Shaping an antibody against a Pseudomonas transcriptional regulator

The target is a helix-turn-helix transcriptional regulator from Pseudomonas. Its binding site spans helices and connecting loops, where acidic and basic side chains surround a tryptophan. All structures here, and every gain, loss or tie, are computational estimates rather than measurements.

The target sequence is: VFAALDEHPDALRRDDALYGLVATLAEVCQPWPSRGRVDFGAALRAREYLEDNLDQAVTLDDLARCAGRDRWSLSRDFRAYFGTSPHRYQTLRRLDRVRLQVRLGVGLVQAAVEAGFYDQSHMTRHFRQAFGIAPARWFTGLAAAPGSPGLGGGSRPER

The starting antibody Fv is: VH: QVQLVQSGAEVKKPGSSVKVSCKASGYTFTDYNISWVRQAPGQGLEYLGYIIPVNDVTNYNDKFKGRVTITADKSTSTAYMELSSLRSEDTAVYYCARDRSSKSYTGMDVWGQGTMVTVSS VL: DVVMTQSPLSLPVTLGQPASISCRSSQSLLEDDEYTELYWFQQRPGQSPRRLIYKVSNRDSGVPDRFSGSGSGTDFTLKISRVEAEDVGVYYCMQGAEQPPTFGQGTKLEIK

The two are predicted to dock like this:
Amino acid sequence: VFAALDEHPDALRRDDALYGLVATLAEVCQPWPSRGRVDFGAALRAREYLEDNLDQAVTLDDLARCAGRDRWSLSRDFRAYFGTSPHRYQTLRRLDRVRLQVRLGVGLVQAAVEAGFYDQSHMTRHFRQAFGIAPARWFTGLAAAPGSPGLGGGSRPER
Amino acid sequence: QVQLVQSGAEVKKPGSSVKVSCKASGYTFTDYNISWVRQAPGQGLEYLGYIIPVNDVTNYNDKFKGRVTITADKSTSTAYMELSSLRSEDTAVYYCARDRSSKSYTGMDVWGQGTMVTVSS
Amino acid sequence: DVVMTQSPLSLPVTLGQPASISCRSSQSLLEDDEYTELYWFQQRPGQSPRRLIYKVSNRDSGVPDRFSGSGSGTDFTLKISRVEAEDVGVYYCMQGAEQPPTFGQGTKLEIK
């Protein structure tokens, strides 16, 4: 079934474990024949650009230029590889940054702005959508329940 | 001021090709895309394709696949659209439009004046 | 292709009165809650199209505030709070979310 995942735990990086496996499987399969081939290399280049520019405004056209794809093909490539849009991906990664910064003692307002949100209210709306509760309650709950899993899955982020 | 100036009207025979130019000024040409749209007389608007001038990546509407070629010359800040195997139903005004890539908006924010292409025997 | 359907196709309006133009897409244009690739253009007689509204509700520079856009999902509206003589022309919605980008049929606005 999924014995291959269990057999390669050391080869997987926590932050990219799922996406790396999906990329490997997609290279073997040919998942999108109907509108043209999916270019997972372009999706990976776009992800790298987003990761390097998380706190900056990044448009789909910026990603298309860096990935060497038209904007619609890039959007399709990215969704096929990562299961979400580039904008949603960036938002979730910004929220990961906020969670890390608050755990390191940075206040919510500063963490939100430094992660690239317009203000704390903007960040709070997305945080609630992603996690189901407000940031303040989440961090209170995290402090009261040490060891809660992050977005990284079943292992504690020790980086 | 941002401006797109297109080449003049053309009269063509069926089966021939037409190449329309679109010269950009007032902005950094390679920072934006150029889209092409046409409008048959008395009809609505129809997308043909676009180009990313910095790396020449193109996208074409499948309806015109094989007949439309879009190119850009960075040294002259000019985009070109060539439509081959012309038919009478290709009679239309052809527009180029700039796709703004800034955070706040996208889509065809500046349009050329249009180029009438007439295909008749 | 995503079909954009405008209503009405012809819109005679008394000067100074409000006007409303509907645009419906054949599938949802909602990509994320914050961004929807829906645009409105004005084409005055004998002129090139001019963009009025980008991303549903954002007015372009130089567009009077009597123009407003709204909507989500599949249903979008352009409103003119008080029609002026210079507003005569054809109005088009366009979606850019799916290739190819597609336009509505156009709504011809005229003064009665």
């Amino acid at each position: 079934v999924f014995a291959a995942l269990d057999e390669h735990p050391d080869a997987l990086r926590r932050d990219d474990a799922l996406y790396g496996l999906v990329a490997t499987l997609a290279e073997v399969c040919q998942p999108w024949p109907s509108r043209g081939r999916v270019d997972f290399g372009a999706a990976l280049r776009a992800r790298e650009y987003l990761e390097d520019n998380l706190d900056q405004a990044v448009t789909l056209d910026d990603l298309a230029r860096c990935a060497g794809r038209d904007r619609w093909s890039l959007s399709r490539d990215f969704r096929a590889y990562f299961g979400t849009s580039p904008h949603r991906y960036q938002t979730l990664r910004r929220l990961d940054r906020v969670r890390l910064q608050v755990r390191l003692g940075v206040g919510l307002v500063q963490a939100a702005v430094e992660a690239g949100f317009y203000d704390q209210s903007h960040m709070t709306r997305h945080f609630r959508q992603a996690f189901g509760i407000a940031p303040a309650r989440w961090f209170t709950g995290l402090a009261a329940a040490p060891g809660s899993p992050g977005l990284g899955g079943g292992s504690r982020p020790e980086r | 001021q941002v401006q797109l100036v297109q080449s003049g009207a053309e009269v063509k025979k069926p089966g021939s090709s037409v190449k329309v130019s679109c010269k950009a000024s007032g902005y950094t040409f390679t920072d934006y895309n150029i889209s092409w749209v046409r409008q048959a007389p008395g009809q609505g608007l129809e997308y043909l394709g676009y180009i990313i001038p910095v790396n020449d990546v193109t996208n074409y509407n499948d309806k015109f696949k094989g007949r439309v070629t879009i190119t850009a010359d960075k040294s002259t800040s000019t985009a070109y659209m060539e439509l081959s195997s012309l038919r009478s139903e290709d009679t239309a005004v052809y527009y180029c439009a700039r796709d703004r890539s800034s955070k706040s908006y996208t889509g065809m924010d500046v349009w050329g004046q249009g180029t009438m292409v007439t295909v008749s025997s | 292709d995503v079909v954009m359907t405008q209503s009405p196709l012809s819109l005679p309006v008394t000067l100074g009165q409000p006007a409303s133009i509907s645009c419906r897409s054949s599938q949802s244009l909602l990509e994320d809650d914050e961004y929807t690739e829906l645009y409105w253009f004005q084409q005055r007689p004998g002129q090139s199209p001019r963009r009025l509204i980008y991303k549903v509700s954002n007015r372009d520079s130089g567009v009077p505030d009597r123009f407003s856009g709204s909507g989500s999902g599949t249903d979008f509206t352009l409103k003119i709070s008080r029609v002026e003589a210079e507003d005569v022309g054809v109005y088009y919605c366009m979606q850019g979310a799916e290739q190819p980008p597609t336009f509505g049929q156009g709504t011809k606005l005229e003064i009665k």

HC and LC mark the antibody's heavy and light chains, and residues without either label belong to the target. Numbering runs sequentially along each chain. Each design is built on the current lead, initially the starting antibody, and compared with it.

The first design pairs N to H at HC position 33 with E to W at LC position 98, and likely disfavors complex formation strongly. Originally, HC N33 brushes D61 and R65, while LC E98 grazes W72. Both replacements are bulkier and may crowd the site, but the variant cannot be placed reliably enough to tell.

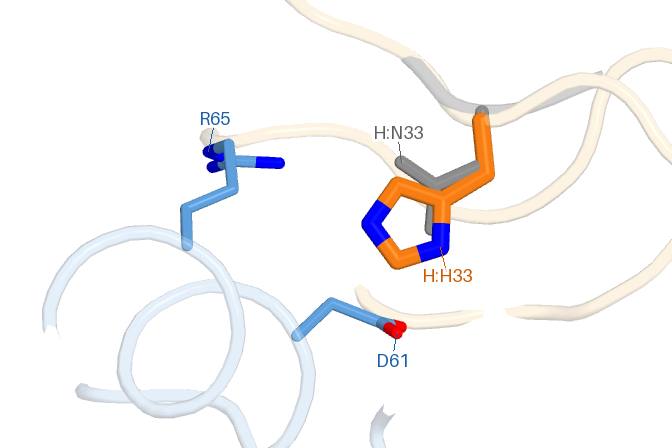
N to H at HC position 33 is overlaid on the earlier pose near D61 and R65, with the old side chain gray, the new one orange and target residues blue. These views use one predicted model apiece and draw its polar contacts as dashes; the text counts only contacts that most of the models share.

In this model, Y to D at HC position 50 with E to R at LC position 37 appears to leave the antibody far worse at binding. HC Y50 rests against D70, R71 and W72 and hydrogen bonds to the R71 backbone, while LC E37 lightly meets R71. No dependable pose emerges. Losing the aromatic ring and putting a positive charge near R71 are both plausible costs.

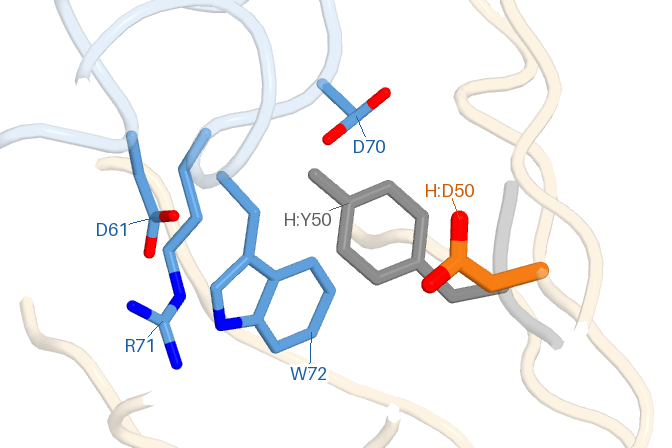
Y to D at HC position 50 is shown with D70, R71 and W72.

Upon mutating E to Q at LC position 31, D to L at LC position 33 and E to N at LC position 37, the complex is predicted to form much less readily. The original acids skim R79, Q129 and R71, respectively. The new arrangement is uncertain, but removing negative charge near arginines may sacrifice attraction that needs little direct contact.

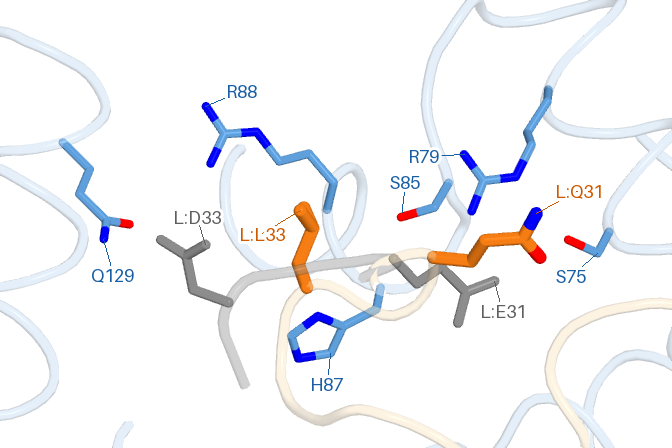
D to L at LC position 33 and E to Q at LC position 31 are overlaid on the earlier pose near R79 and Q129.

Following G to F at LC position 96 and A to L at LC position 97, the target is expected to be bound about as well as by the current lead. LC F96 lies against R71 and W72, and the backbone hydrogen bond to W72 passes from LC G96 to LC L97. The extra bulk seems to fit without helping, and the pair is not kept.

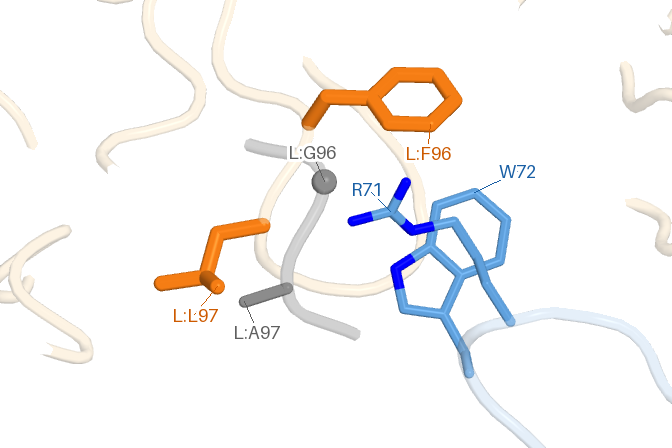
G to F at LC position 96 and A to L at LC position 97 appear beside R71 and W72.

Combining E to D at LC position 31 with Q to F at LC position 99 likely hinders complex formation severely. The first shortens an acid near R79, and the second replaces a flexible amide resting on W72 with a rigid ring. Aromatic rings can stack, but no trustworthy pose supports that here.

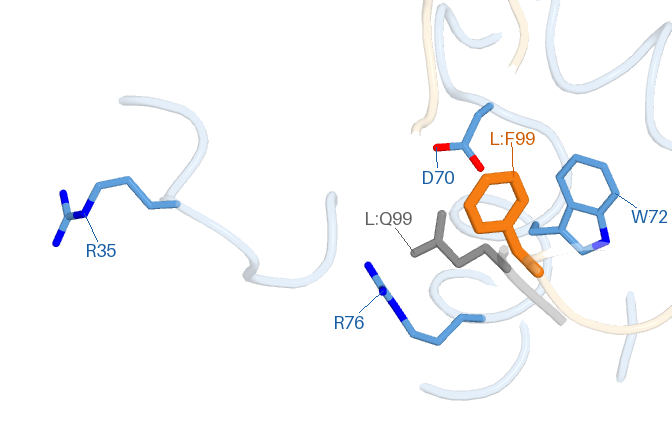
Q to F at LC position 99 is shown with D70, W72 and R76.

N to D at HC position 33, L to E at LC position 30 and Q to F at LC position 99 appear to leave the modelled antibody a far poorer binder. Its placement is unresolved. LC L30 has no lasting target contact to lose, while HC D33 could repel D61. The recurrence of LC F99 makes it a suspect, though it is never tested alone.

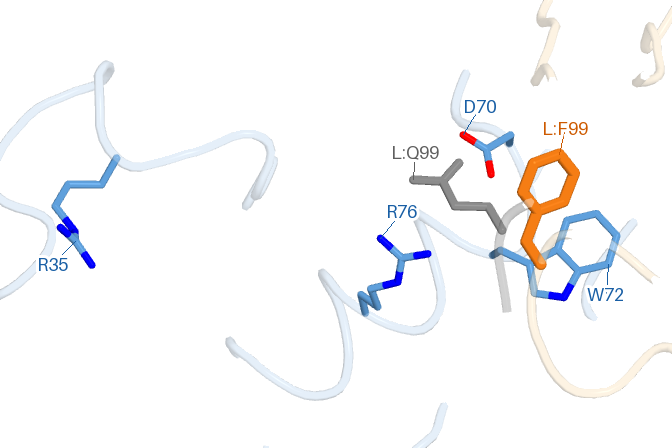
Q to F at LC position 99 is drawn among R35, D70, W72 and R76.

With Y to W at HC position 50 and N to Y at HC position 59, the complex is predicted to form far less readily. Both original residues sit against D70 and W72, and HC Y50 also bonds to the R71 backbone. Larger rings may disrupt that fit, although their contacts cannot be established.

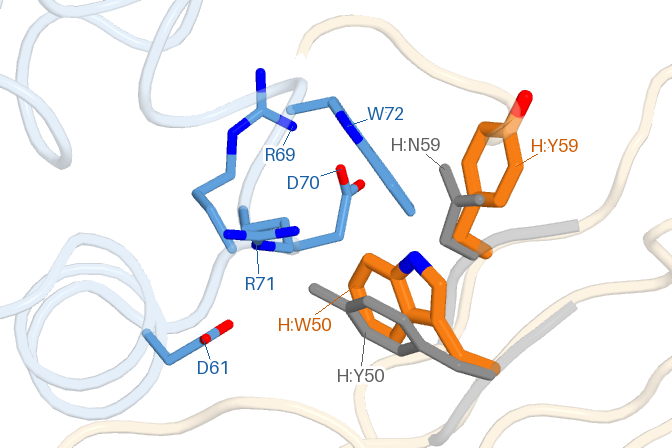
Y to W at HC position 50 and N to Y at HC position 59 are overlaid on the earlier pose near D70, R71 and W72.

After S to D at HC position 101 and G to S at LC position 96, the target is expected to be bound better than by the current lead. HC S101 only skirts T59, D61, D62 and R65, whereas HC D101 makes backbone hydrogen bonds to T59 and D61. Neighboring HC R100 gains a salt bridge with D62 but also approaches the like-charged R65. LC S96 preserves the backbone bond to W72. A better-seated HC loop may explain the gain, and both mutations carry forward.

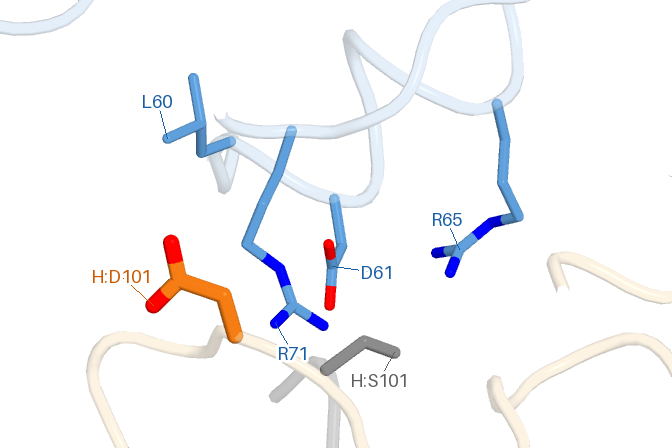
S to D at HC position 101 is shown with D61, R65 and R71.

V to H at HC position 57 with N to S at HC position 59 likely works strongly against complex formation. HC V57 covers the target loop at G68, R69 and D70, and HC N59 meets D70 and W72. The variant has no reliable pose, but a larger polar ring beside a shortened side chain may match this surface poorly.

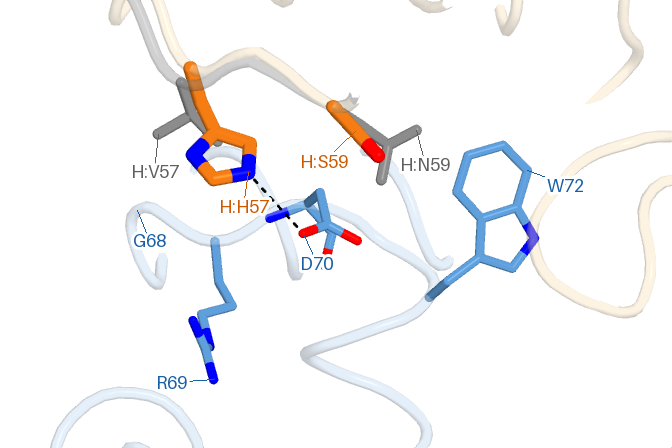
V to H at HC position 57 and N to S at HC position 59 appear with G68, R69, D70 and W72.

In this model, R to G at HC position 100, D to N at LC position 33 and A to L at LC position 97 appear to improve binding. HC G100 gives up the D62 salt bridge and close contact with D61, but removes the positive charge beside R65. LC N33 loses a hydrogen bond to Q129, and LC L97, like the alanine, only grazes W72. Elsewhere, HC T106 settles against R71 and LC E31 pairs with R79, while LC E34 loses its salt bridge to R125. Relief of repulsion may contribute, though no mutation is isolated. This design becomes the current lead.

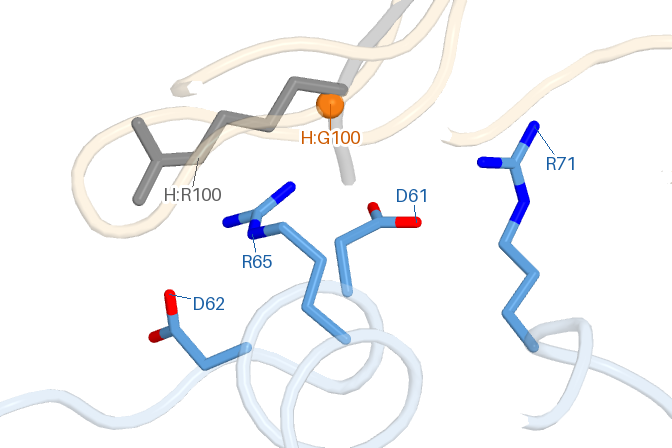
R to G at HC position 100 is shown with D61, D62 and R65.

Upon mutating N to L at HC position 33 and S to R at HC position 104, the complex is predicted to form much less readily. In the current lead, HC N33 hydrogen bonds to D61. Leucine touches D61 and R65 but cannot supply that bond. HC R104 loses serine's faint contact with T59, and packing also disappears between HC T106 and R71 and between LC E34 and H87.

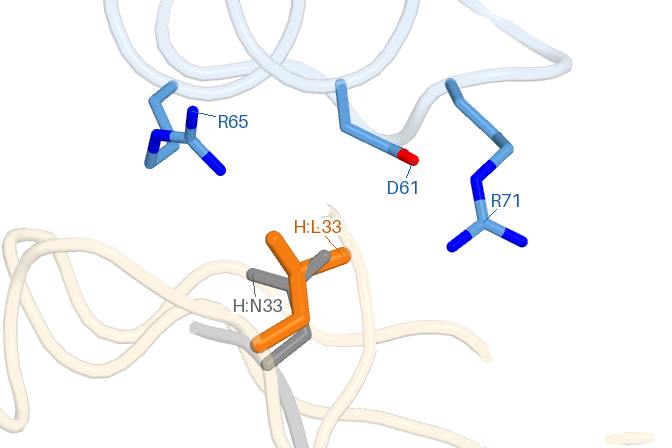
N to L at HC position 33 is drawn beside D61, R65 and R71.

Following N to G at HC position 33 and D to I at LC position 32, the target is expected to be bound less well than by the current lead. Glycine drops the D61 bond. LC D32 bonds to S85 and leans on R88, whereas isoleucine merely brushes them. Contacts from HC T106 to R71, LC E34 to H126 and LC Y35 to H87 also suffer, suggesting a wider loosening.

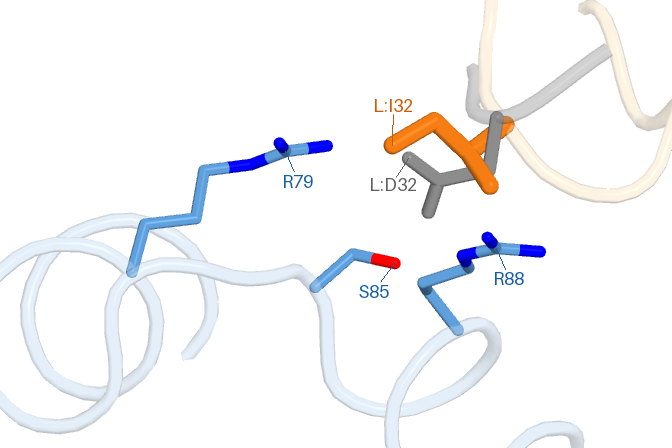
D to I at LC position 32 is shown with R79, S85 and R88.

T to D at HC position 106 with E to G at LC position 34 likely disfavors complex formation. HC T106 rests on R71 and LC E34 hydrogen bonds to H87, H122 and H126, but neither replacement holds a target contact. The salt bridge from LC E31 to R79 goes too, and new packing between LC N33 and H87 apparently cannot compensate.

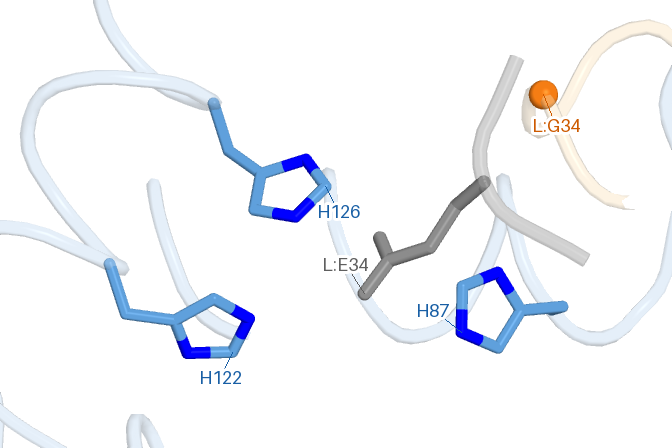
E to G at LC position 34 appears with H87, H122 and H126.

S to H at HC position 102 with E to V at LC position 98 appears to leave modelled binding about the same. HC S102 skims T59, while the histidine hydrogen bonds to D62, a gain perhaps offset by HC T106 leaving R71. LC position 98 stays at the fringe of W72. Neither mutation is kept.

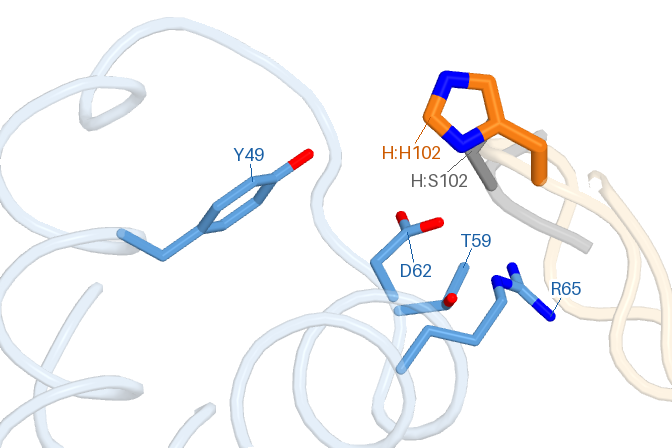
S to H at HC position 102 is shown with T59, D62 and R65.

With I to Q at HC position 52 and Q to G at LC position 99, the complex is predicted to form more readily. HC I52 lies against A64 and R65. Glutamine keeps the R65 contact and adds a hydrogen bond to the R69 backbone, which a hydrocarbon side chain cannot offer. LC G99 gives up most contact with W72, possibly leaving the ring more room. Either could be responsible, and both carry forward.

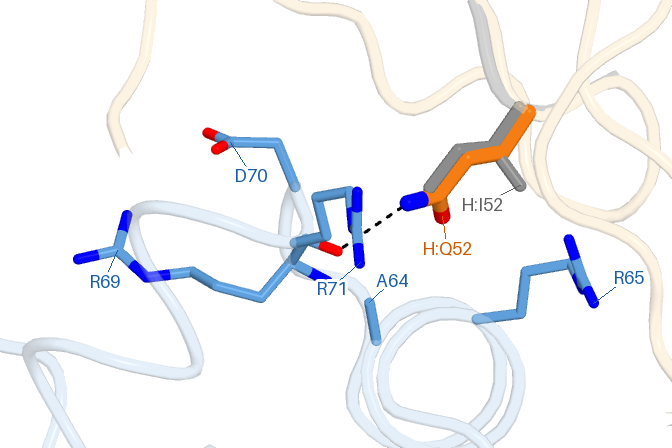
I to Q at HC position 52 is drawn with A64, R65 and R69.

Following N to T at HC position 55, V to D at HC position 57 and K to N at HC position 103, the target is expected to be bound far worse than by the current lead. HC N55 bonds to the R65 backbone, HC V57 covers G68 through D70, and HC K103 just reaches T59. No clear pose results, but losing that bond or placing an acid beside D70 could be costly.

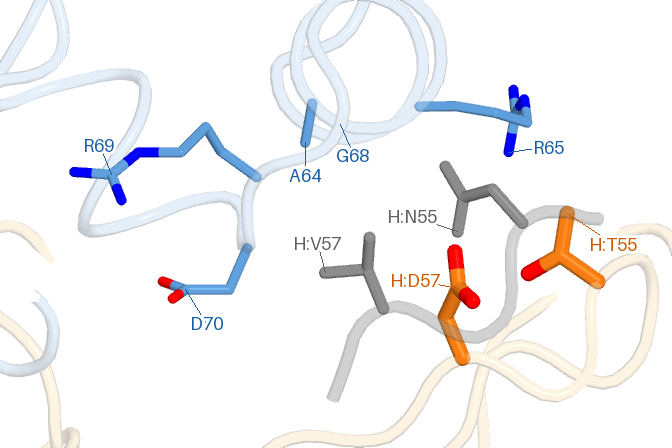
V to D at HC position 57 and N to T at HC position 55 appear with R65, G68, R69 and D70.

The best design overall carries HC Q52, HC G100 and HC D101, along with LC N33, LC S96, LC L97 and LC G99. It is predicted to bind far better than the starting antibody, with moderate confidence in its interface.

Its sequence is: VH: QVQLVQSGAEVKKPGSSVKVSCKASGYTFTDYNISWVRQAPGQGLEYLGYIQPVNDVTNYNDKFKGRVTITADKSTSTAYMELSSLRSEDTAVYYCARDGDSKSYTGMDVWGQGTMVTVSS VL: DVVMTQSPLSLPVTLGQPASISCRSSQSLLEDNEYTELYWFQQRPGQSPRRLIYKVSNRDSGVPDRFSGSGSGTDFTLKISRVEAEDVGVYYCMQSLEGPPTFGQGTKLEIK

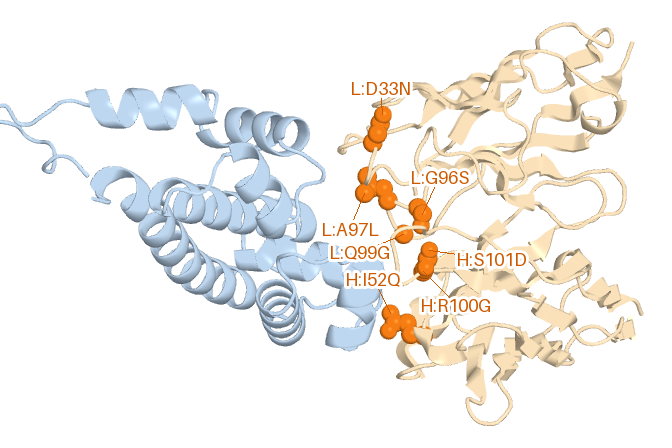
The whole final complex shows the target in pale blue, the antibody in pale orange and mutated side chains as orange spheres.

The predictions favor a binder that surrounds W72 with HC Y47, HC Y50, HC N59 and LC P101, and covers the adjoining loop with a compact hydrophobe at HC position 57. They favor neutral amides for hydrogen bonding: HC N33 to D61 and R65, and HC Q52 and HC N55 to the target backbone. Small residues suit HC position 100, whose backbone bonds to R65, and LC position 96, where serine bonds to R71 and W72. Acids at LC positions 31 and 37 pair with R79 and R71, while LC Y35 rests against H87.

Because the mutations come in groups, warnings about single positions remain inferences. The predictions argue against replacing HC N33 or HC Y50, adding rings at HC position 59 or LC position 99, and placing like charges beside R65, D70 or R71. They also discourage stripping the acids from LC positions 32 and 34, although neither is among the best design's main contacts.